# Fitting a minibinder to a helical surface of mixed polarity

A helical surface that mixes hydrophobic and charged side chains poses a chemical problem: a binder must cover the nonpolar groups without stripping water from polar ones and leaving them unpaired. Here that surface belonged to a four helix bundle protein from Bacteroidota, and its partner was a 63-residue minibinder.

Target sequence, possibly one domain of the protein: MASLRDLKKDIKHMVEHFIQECYIHLAYSPPVNTENVMDIISDAIRLRAETLSSLNNPPRGKDRVEQKSYYKTLIGDFYDGIVELTERLNSLSY

Starting binder: MEEIRKKYFELYKSGKLSAEEARKKMRKEALEFVYENGFPEGMLYDAYLAYLDFVREIRKLEQ

Folding the sequences together gives this model.
Amino acid sequence: MASLRDLKKDIKHMVEHFIQECYIHLAYSPPVNTENVMDIISDAIRLRAETLSSLNNPPRGKDRVEQKSYYKTLIGDFYDGIVELTERLNSLSY
Amino acid sequence: MEEIRKKYFELYKSGKLSAEEARKKMRKEALEFVYENGFPEGMLYDAYLAYLDFVREIRKLEQ
């Protein structure tokens, strides 16, 4: 892994980008969607916090293979989460 | 990441994969590439941006 700092930076950038898309959506959406978009933003903030916390507190005693599997699963789950949030945002029609 | 996105967009466009099938396969291949390369700086973010581009291009064709 190149560095944990670089991975955290990617996670922060992805969530920041997504939240910017959420605010753009609010600017062009009817008011009925405001609560749903705010819930999506809240979930994105939580996803970021949980992912960063898990990166900072990896399980102990793992060998090299288990450690790679941990990070692979963790980042896969994060990516799936951000994609699901993106799809929730996009499902909110006008 | 552009090669992976382009590959699956062509499979969708040719009718070999549905949009959902192409998106899921692209996700799997893109993330495996990131994992195999040890999470290089910016590559996970690039995978997400490629996904956004894929979805945007699908929408243009379906309109």
């Amino acid at each position: 892994m190149a560095s944990l700092r670089d991975l955290k930076k990617d996670i922060k950038h992805m969530v920041e980008h997504f939240i910017q898309e959420c605010y753009i959506h609010l600017a062009y959406s009817p008011p009925v969607n405001t609560e749903n978009v705010m819930d999506i933003i809240s979930d994105a903030i939580r996803l970021r916090a949980e992912t960063l916390s898990s990166l900072n507190n990896p399980p102990r005693g793992k060998d090299r293979v288990e450690q790679k599997s941990y990070y692979k699963t963790l980042i896969g789950d994060f990516y799936d989460g951000i994609v699901e949030l993106t799809e929730r945002l996009n499902s909110l029609s006008y | 990441m552009e090669e992976i996105r382009k590959k699956y967009f062509e499979l969708y466009k040719s009718g070999k994969l549905s949009a959902e099938e192409a998106r899921k396969k692209m996700r799997k291949e893109a993330l495996e590439f990131v994992y195999e390369n040890g999470f290089p700086e910016g590559m996970l973010y690039d995978a997400y941006l490629a996904y956004l581009d894929f979805v945007r291009e699908i929408r243009k064709l379906e309109q």

All structures were predicted, and every verdict on binding was computed from them rather than measured. A script chose the swaps, always in the binder, and each candidate was built on and compared with the best design so far.

## 1. R23K/L31Y

R23K/L31Y was predicted to improve binding and was carried forward. Binder Leu31 had touched only target Tyr79, whereas tyrosine also covered target Ile75 and Gly76 and hydrogen-bonded to the backbone of Lys72 and Gly76. Glycine leaves room for a ring to approach the main chain, which may explain the gain. Binder Lys23 simply preserved the salt bridge to target Glu87.

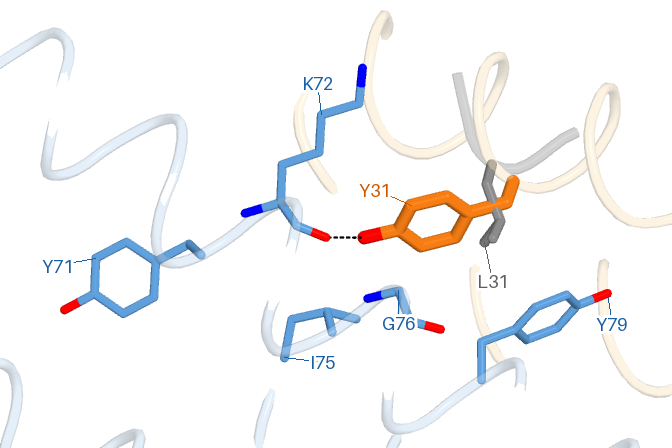
L31Y near target Lys72, Ile75, Gly76 and Tyr79, with the old side chain gray, the new one orange and target residues blue. The close-ups each come from a single predicted structure, whose polar contacts are dashed; the text goes by what most predictions agree on, which may be fewer bonds.

## 2. Y31K/Y45H

Predicted binding was much weaker with Y31K/Y45H. Binder Lys31 formed a salt bridge with target Asp80 but gave up the backbone hydrogen bonds, while binder His45 lacked the tyrosine's contact with target His17. Either swap could have contributed.

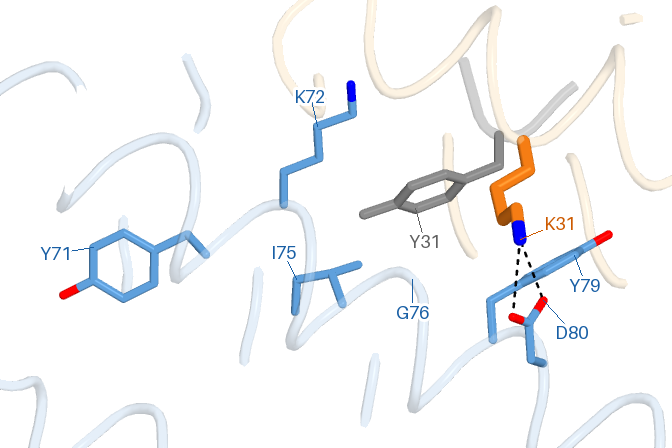
Y31K beside target Gly76, Tyr79 and Asp80.

## 3. R27I/Y35Q/Y48N

R27I/Y35Q/Y48N was predicted to destabilize the complex severely. The replaced side chains had met target Tyr79 and Val83, Lys68 and Lys72, and Met14, Ile82 and Thr86, respectively. Losing aromatic surface may have mattered, but the binder could not be placed reliably, leaving its new contacts unknown.

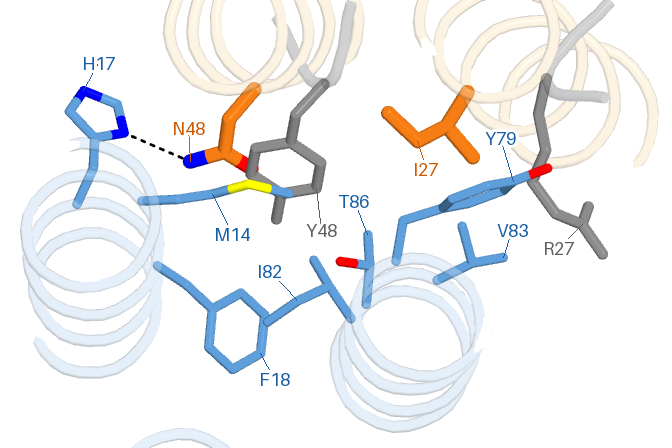
Y48N and R27I with target Met14, Tyr79, Ile82 and Thr86.

## 4. Y31K/R59K

The Y31K/R59K candidate was predicted to bind far more weakly. Binder Lys31 again traded backbone hydrogen bonds for a salt bridge to target Asp80, and binder Glu32 lost its pairing with target Lys72. At binder position 59, lysine dropped the arginine's hydrogen bond to target Asn90.

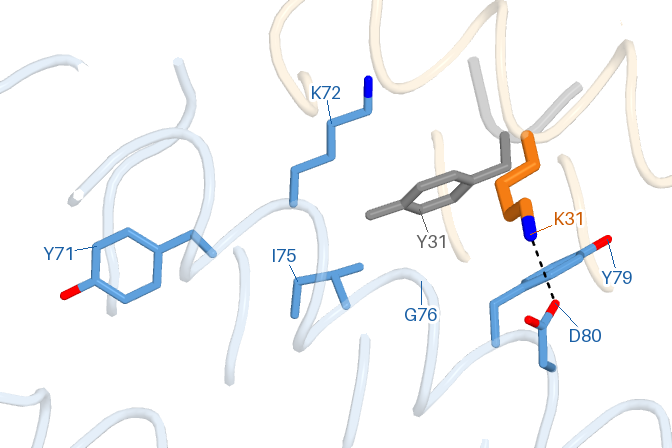
Y31K among target Lys72, Gly76, Tyr79 and Asp80.

## 5. R27A/Y45H/Y48W

R27A/Y45H/Y48W was predicted to stabilize the complex, giving a new best design so far. Binder Trp48 retained the tyrosine's contacts with target Met14 and Ile82 and its hydrogen bond to Thr86, while also reaching His17 and Phe18. The larger indole plausibly filled this region better while still offering a hydrogen-bond donor.

Binder His45 hydrogen-bonded to target His17, and the backbone of binder Ala27 to target Tyr79, so no single swap could take the credit.

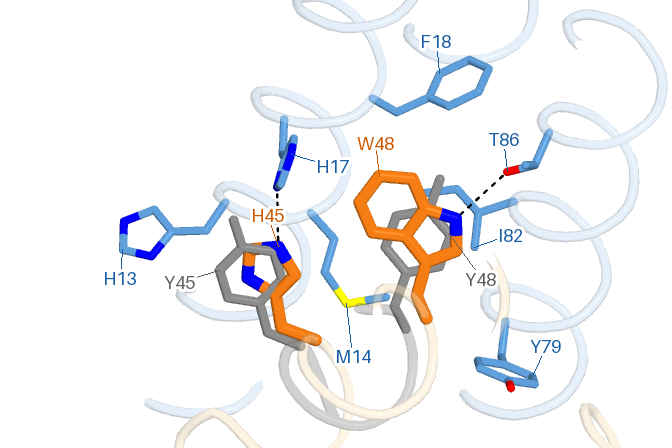
Y48W and Y45H with target Met14, His17, Phe18 and Thr86.

## 6. Y31K/M43L/V55M

Y31K/M43L/V55M was predicted to impair binding greatly. The hydrogen bonds from binder Tyr31 disappeared, as did the salt bridge between binder Lys23 and target Glu87. Binder Leu43 remained peripheral and Met55 gained contact with target Glu87, leaving position 31 the likeliest cause.

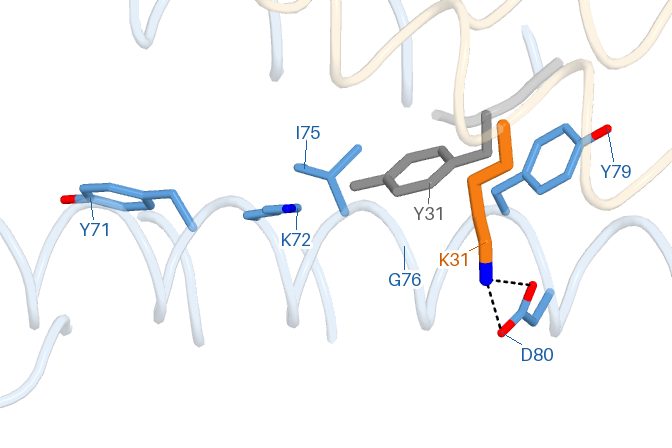
Y31K next to target Gly76, Tyr79 and Asp80.

## 7. F39W/Y51K/L52H

With F39W/Y51K/L52H, predicted binding was far weaker. Binder Lys51 paired with target Glu87 but no longer covered Val83 and Thr86, suggesting that a charge pair was a poor substitute for the ring. Binder Trp39 stayed against target Leu7 and Ile75, while binder position 52 switched from target Glu21 to Thr86.

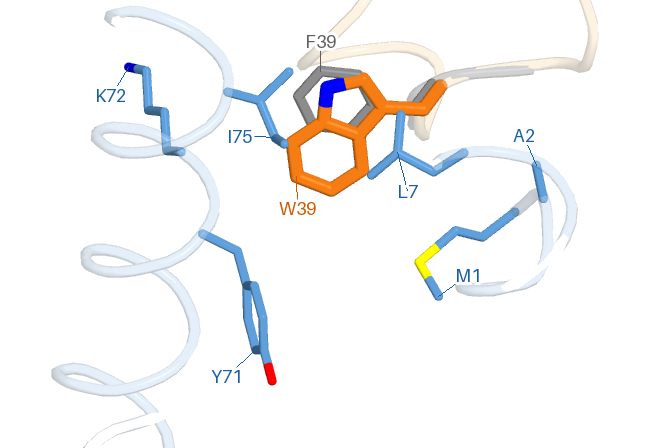
F39W amid target Leu7, Tyr71, Lys72 and Ile75.

## 8. E41P/M43L/V55M

E41P/M43L/V55M was predicted to be harmless but was not retained. Replacing binder Glu41 removed both an attraction to target Lys9 and a repulsion from Asp6, which may have cancelled. Binder Leu43 made no steady contact, and the wider reach of Met55 brought no evident benefit. Their tolerance here further implicated Y31K in candidate 6.

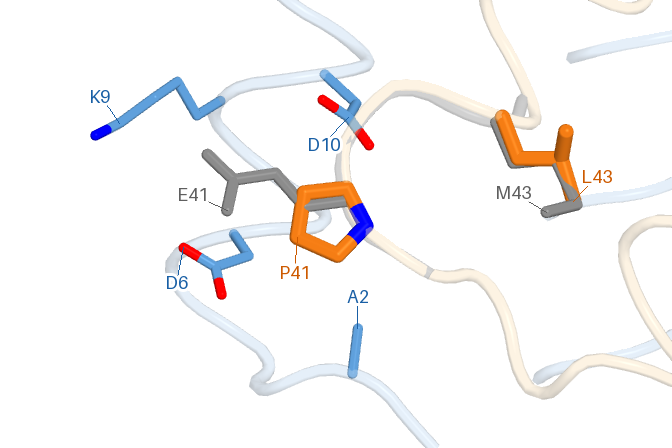
E41P and M43L near target Asp6, Lys9 and Asp10.

## 9. Y35E/P40Y

Y35E/P40Y left predicted binding about the same and was set aside. Binder Tyr35 had rested against target Lys68 and Lys72, whereas glutamate only grazed Lys72, which also lost its salt bridge to binder Glu32. These contacts appeared dispensable. Binder position 40 hardly reached the target with either side chain.

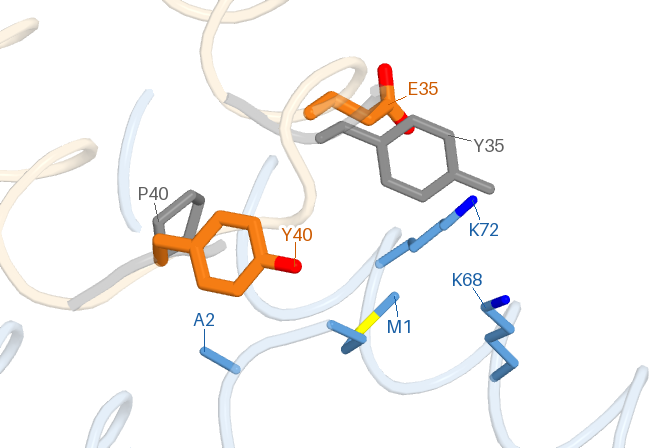
Y35E and P40Y with target Met1, Ala2, Lys68 and Lys72.

## 10. A30Y/L44Y/W48Y

A30Y/L44Y/W48Y was predicted to be very harmful. No dependable binding arrangement emerged. Binder Leu44 had nestled among target Met14, Ile75, Phe78 and Tyr79, where tyrosine may have been too bulky or polar. Tyrosine had been accommodated at binder position 48 earlier, but enlarging Ala30 could also have caused crowding.

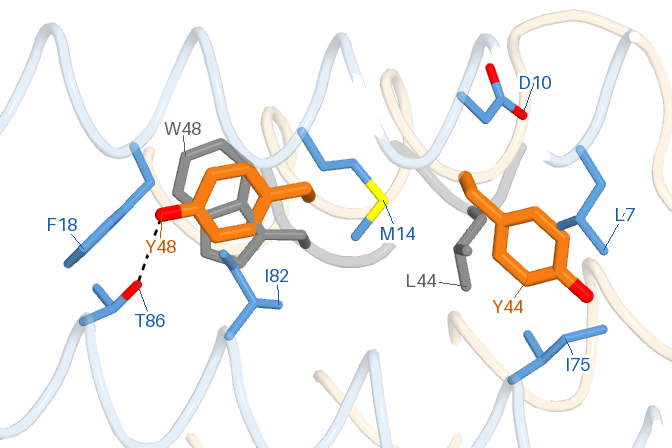
W48Y and L44Y among target Met14, Phe18, Ile75 and Ile82.

## 11. W48V/Y51Q

The W48V/Y51Q candidate was predicted to bind much more weakly. Binder Val48 lost touch with target His17, Phe18 and Thr86, and binder Gln51 met only target Val83. Shrinking both aromatic side chains removed packing and hydrogen bonds together, a plausible explanation.

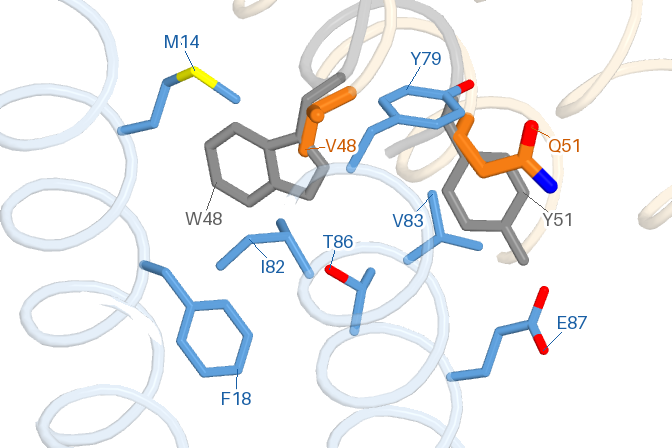
W48V and Y51Q facing target Phe18, Val83, Thr86 and Glu87.

## 12. F39I/L49I/Y51W

F39I/L49I/Y51W was predicted to impair binding. Binder Trp51 covered the same residues as tyrosine but lacked the hydrogen bond to target Glu87, hinting that the hydroxyl mattered. However, binder Ile39 also lost target Met1 and Leu7. Binder Ile49 still touched target His17.

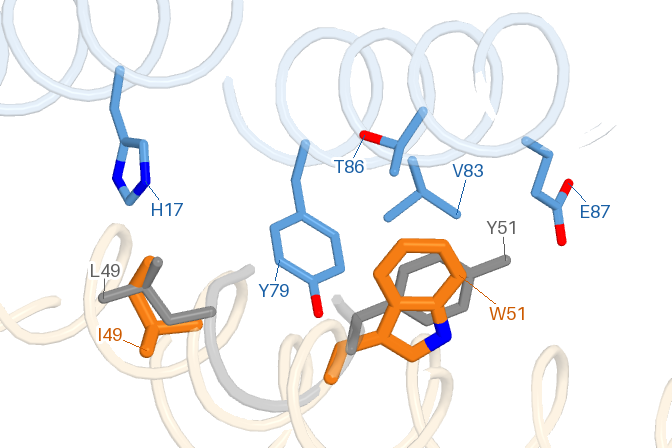
Y51W and L49I with target His17, Val83, Thr86 and Glu87.

## 13. E41P/Y51I/R59K

Predicted binding became far weaker with E41P/Y51I/R59K. The binder's placement was too uncertain to assign contacts. Because E41P had been tolerated and binder Arg59 was marginal in the best design so far, suspicion fell on removing binder Tyr51 from target Val83, Thr86 and Glu87.

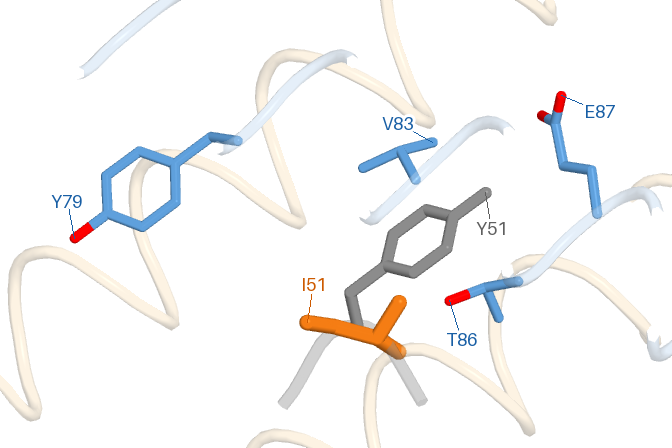
Y51I beside target Val83, Thr86 and Glu87.

## 14. Y35E/R59K

Y35E/R59K was predicted to be essentially neutral and was not adopted. Binder Glu35 took over from Glu32 as the salt-bridge partner of target Lys72, and binder Lys59 hydrogen-bonded to the backbone of target Asn90. Such polar contacts may yield little because they compete with water.

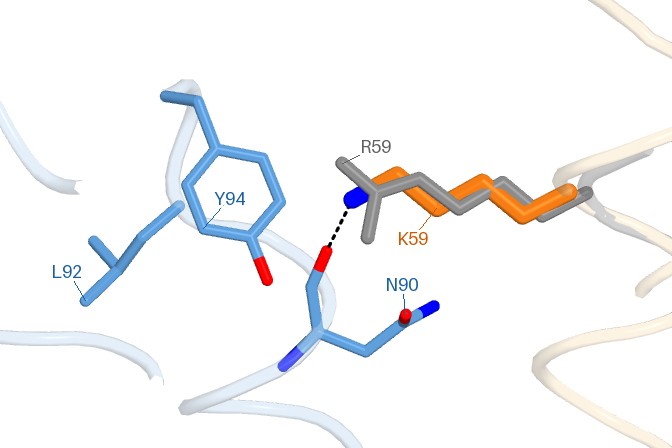
R59K near target Asn90, Leu92 and Tyr94.

## 15. Y31V/Y35Q/F39H

Y31V/Y35Q/F39H was predicted to destabilize the complex greatly. Binder Val31 reached only target Tyr79, and binder His39 set a more polar ring against target Leu7 and Ile75. A hydrogen bond from binder Gln35 to the backbone of target Lys72 apparently could not compensate.

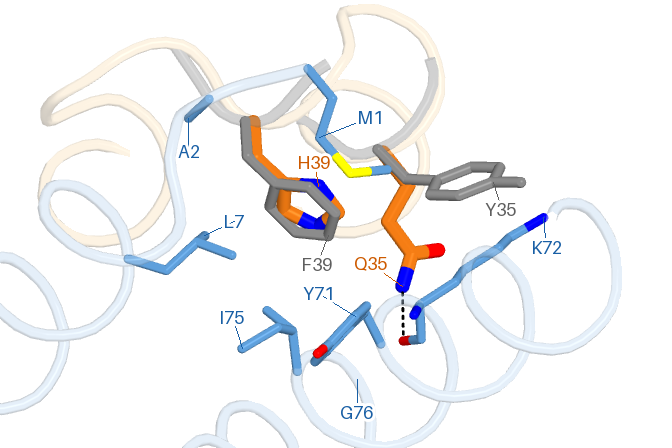
F39H and Y35Q with target Leu7, Lys72 and Ile75.

## 16. Y51I/L52R

Much weaker binding was predicted for Y51I/L52R. Binder Arg52 might have paired with target Glu21, which leucine had touched, but no trustworthy complex was obtained. The result was again consistent with a need for the ring and hydroxyl of binder Tyr51.

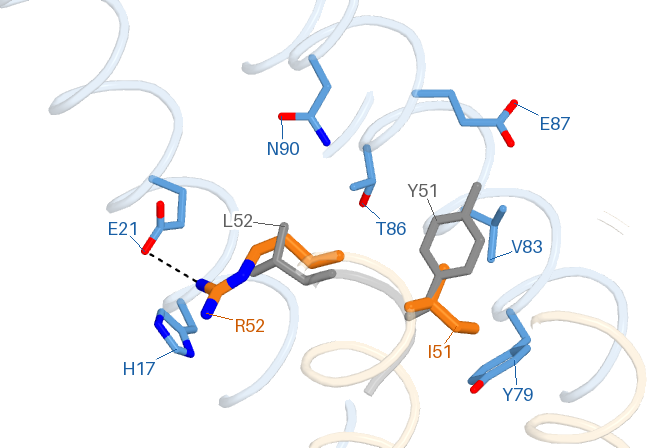
Y51I and L52R near target Glu21, Val83, Thr86 and Glu87.

## 17. Y31K/Y35E

Y31K/Y35E was predicted to be harmless, and the best design so far stood. Binder Lys31 again exchanged backbone hydrogen bonds for a salt bridge to target Asp80, this time also lying against it, while binder Glu35 touched target Lys72. Glutamate one helical turn away might have stabilized the lysine, but the contacts did not clearly explain the contrast with earlier Y31K candidates.

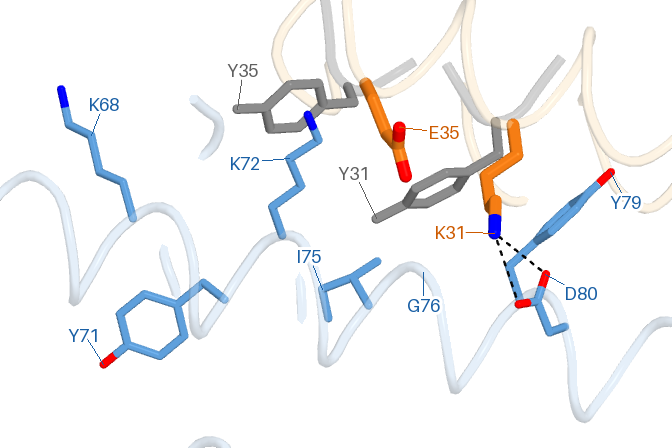
Y31K and Y35E with target Lys72, Gly76, Tyr79 and Asp80.

## 18. G38R/L44V/H45R

G38R/L44V/H45R was predicted to be harmful. The shorter binder Val44 withdrew from target Ile75, Phe78 and Tyr79, and binder Arg45 lost target His13 and His17; either loss could have mattered. The backbone hydrogen bond with target Ala2 moved from binder position 38 to 39.

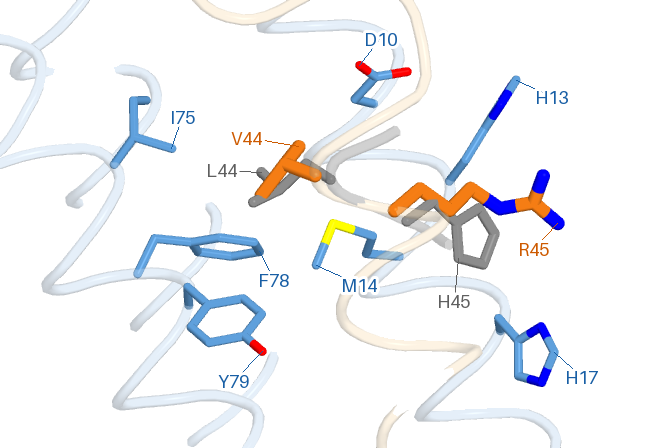
L44V and H45R among target His13, His17, Ile75 and Phe78.

## The resulting design and the target's preferences

Candidate 5 was the best overall. It carried R23K/R27A/L31Y/Y45H/Y48W and was predicted to bind far more tightly than the starting design.

Final binder: MEEIRKKYFELYKSGKLSAEEAKKKMAKEAYEFVYENGFPEGMLHDAWLAYLDFVREIRKLEQ

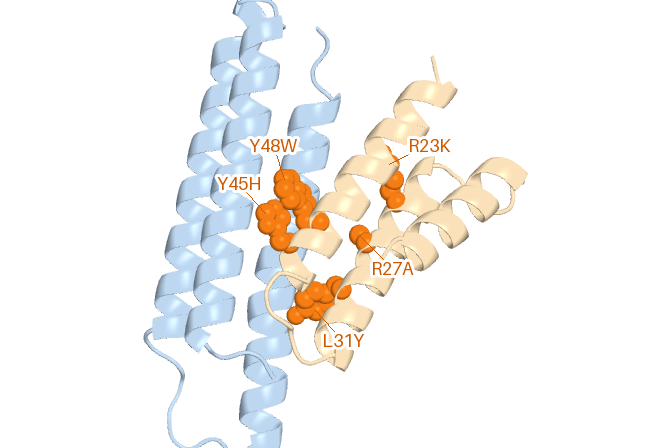
The final complex, with the target pale blue, the binder pale orange and side chains that differ from the start as orange spheres.

Because swaps came in groups, preferences at single positions remained inferences. The predictions favored an interface carried by binder positions 31, 44, 48 and 51. Tyrosine suited 31, reaching the target backbone around Gly76, and leucine suited 44, beside target Ile75 and Phe78. Tryptophan at 48 spanned target Phe18 and Thr86, while tyrosine at 51 covered target Val83 and hydrogen-bonded to Glu87. Binder Phe39 and His45 appeared to support this core, whereas positions 35, 40, 41, 43, 55 and 59 tolerated some substitution.

The predictions argued against small side chains at binder position 48, resizing Leu44 or replacing Tyr51, and lysine at 31 was tolerated only alongside Glu35. Above all, they favored rings that combined nonpolar packing with a hydrogen bond, for which an added salt bridge seldom compensated.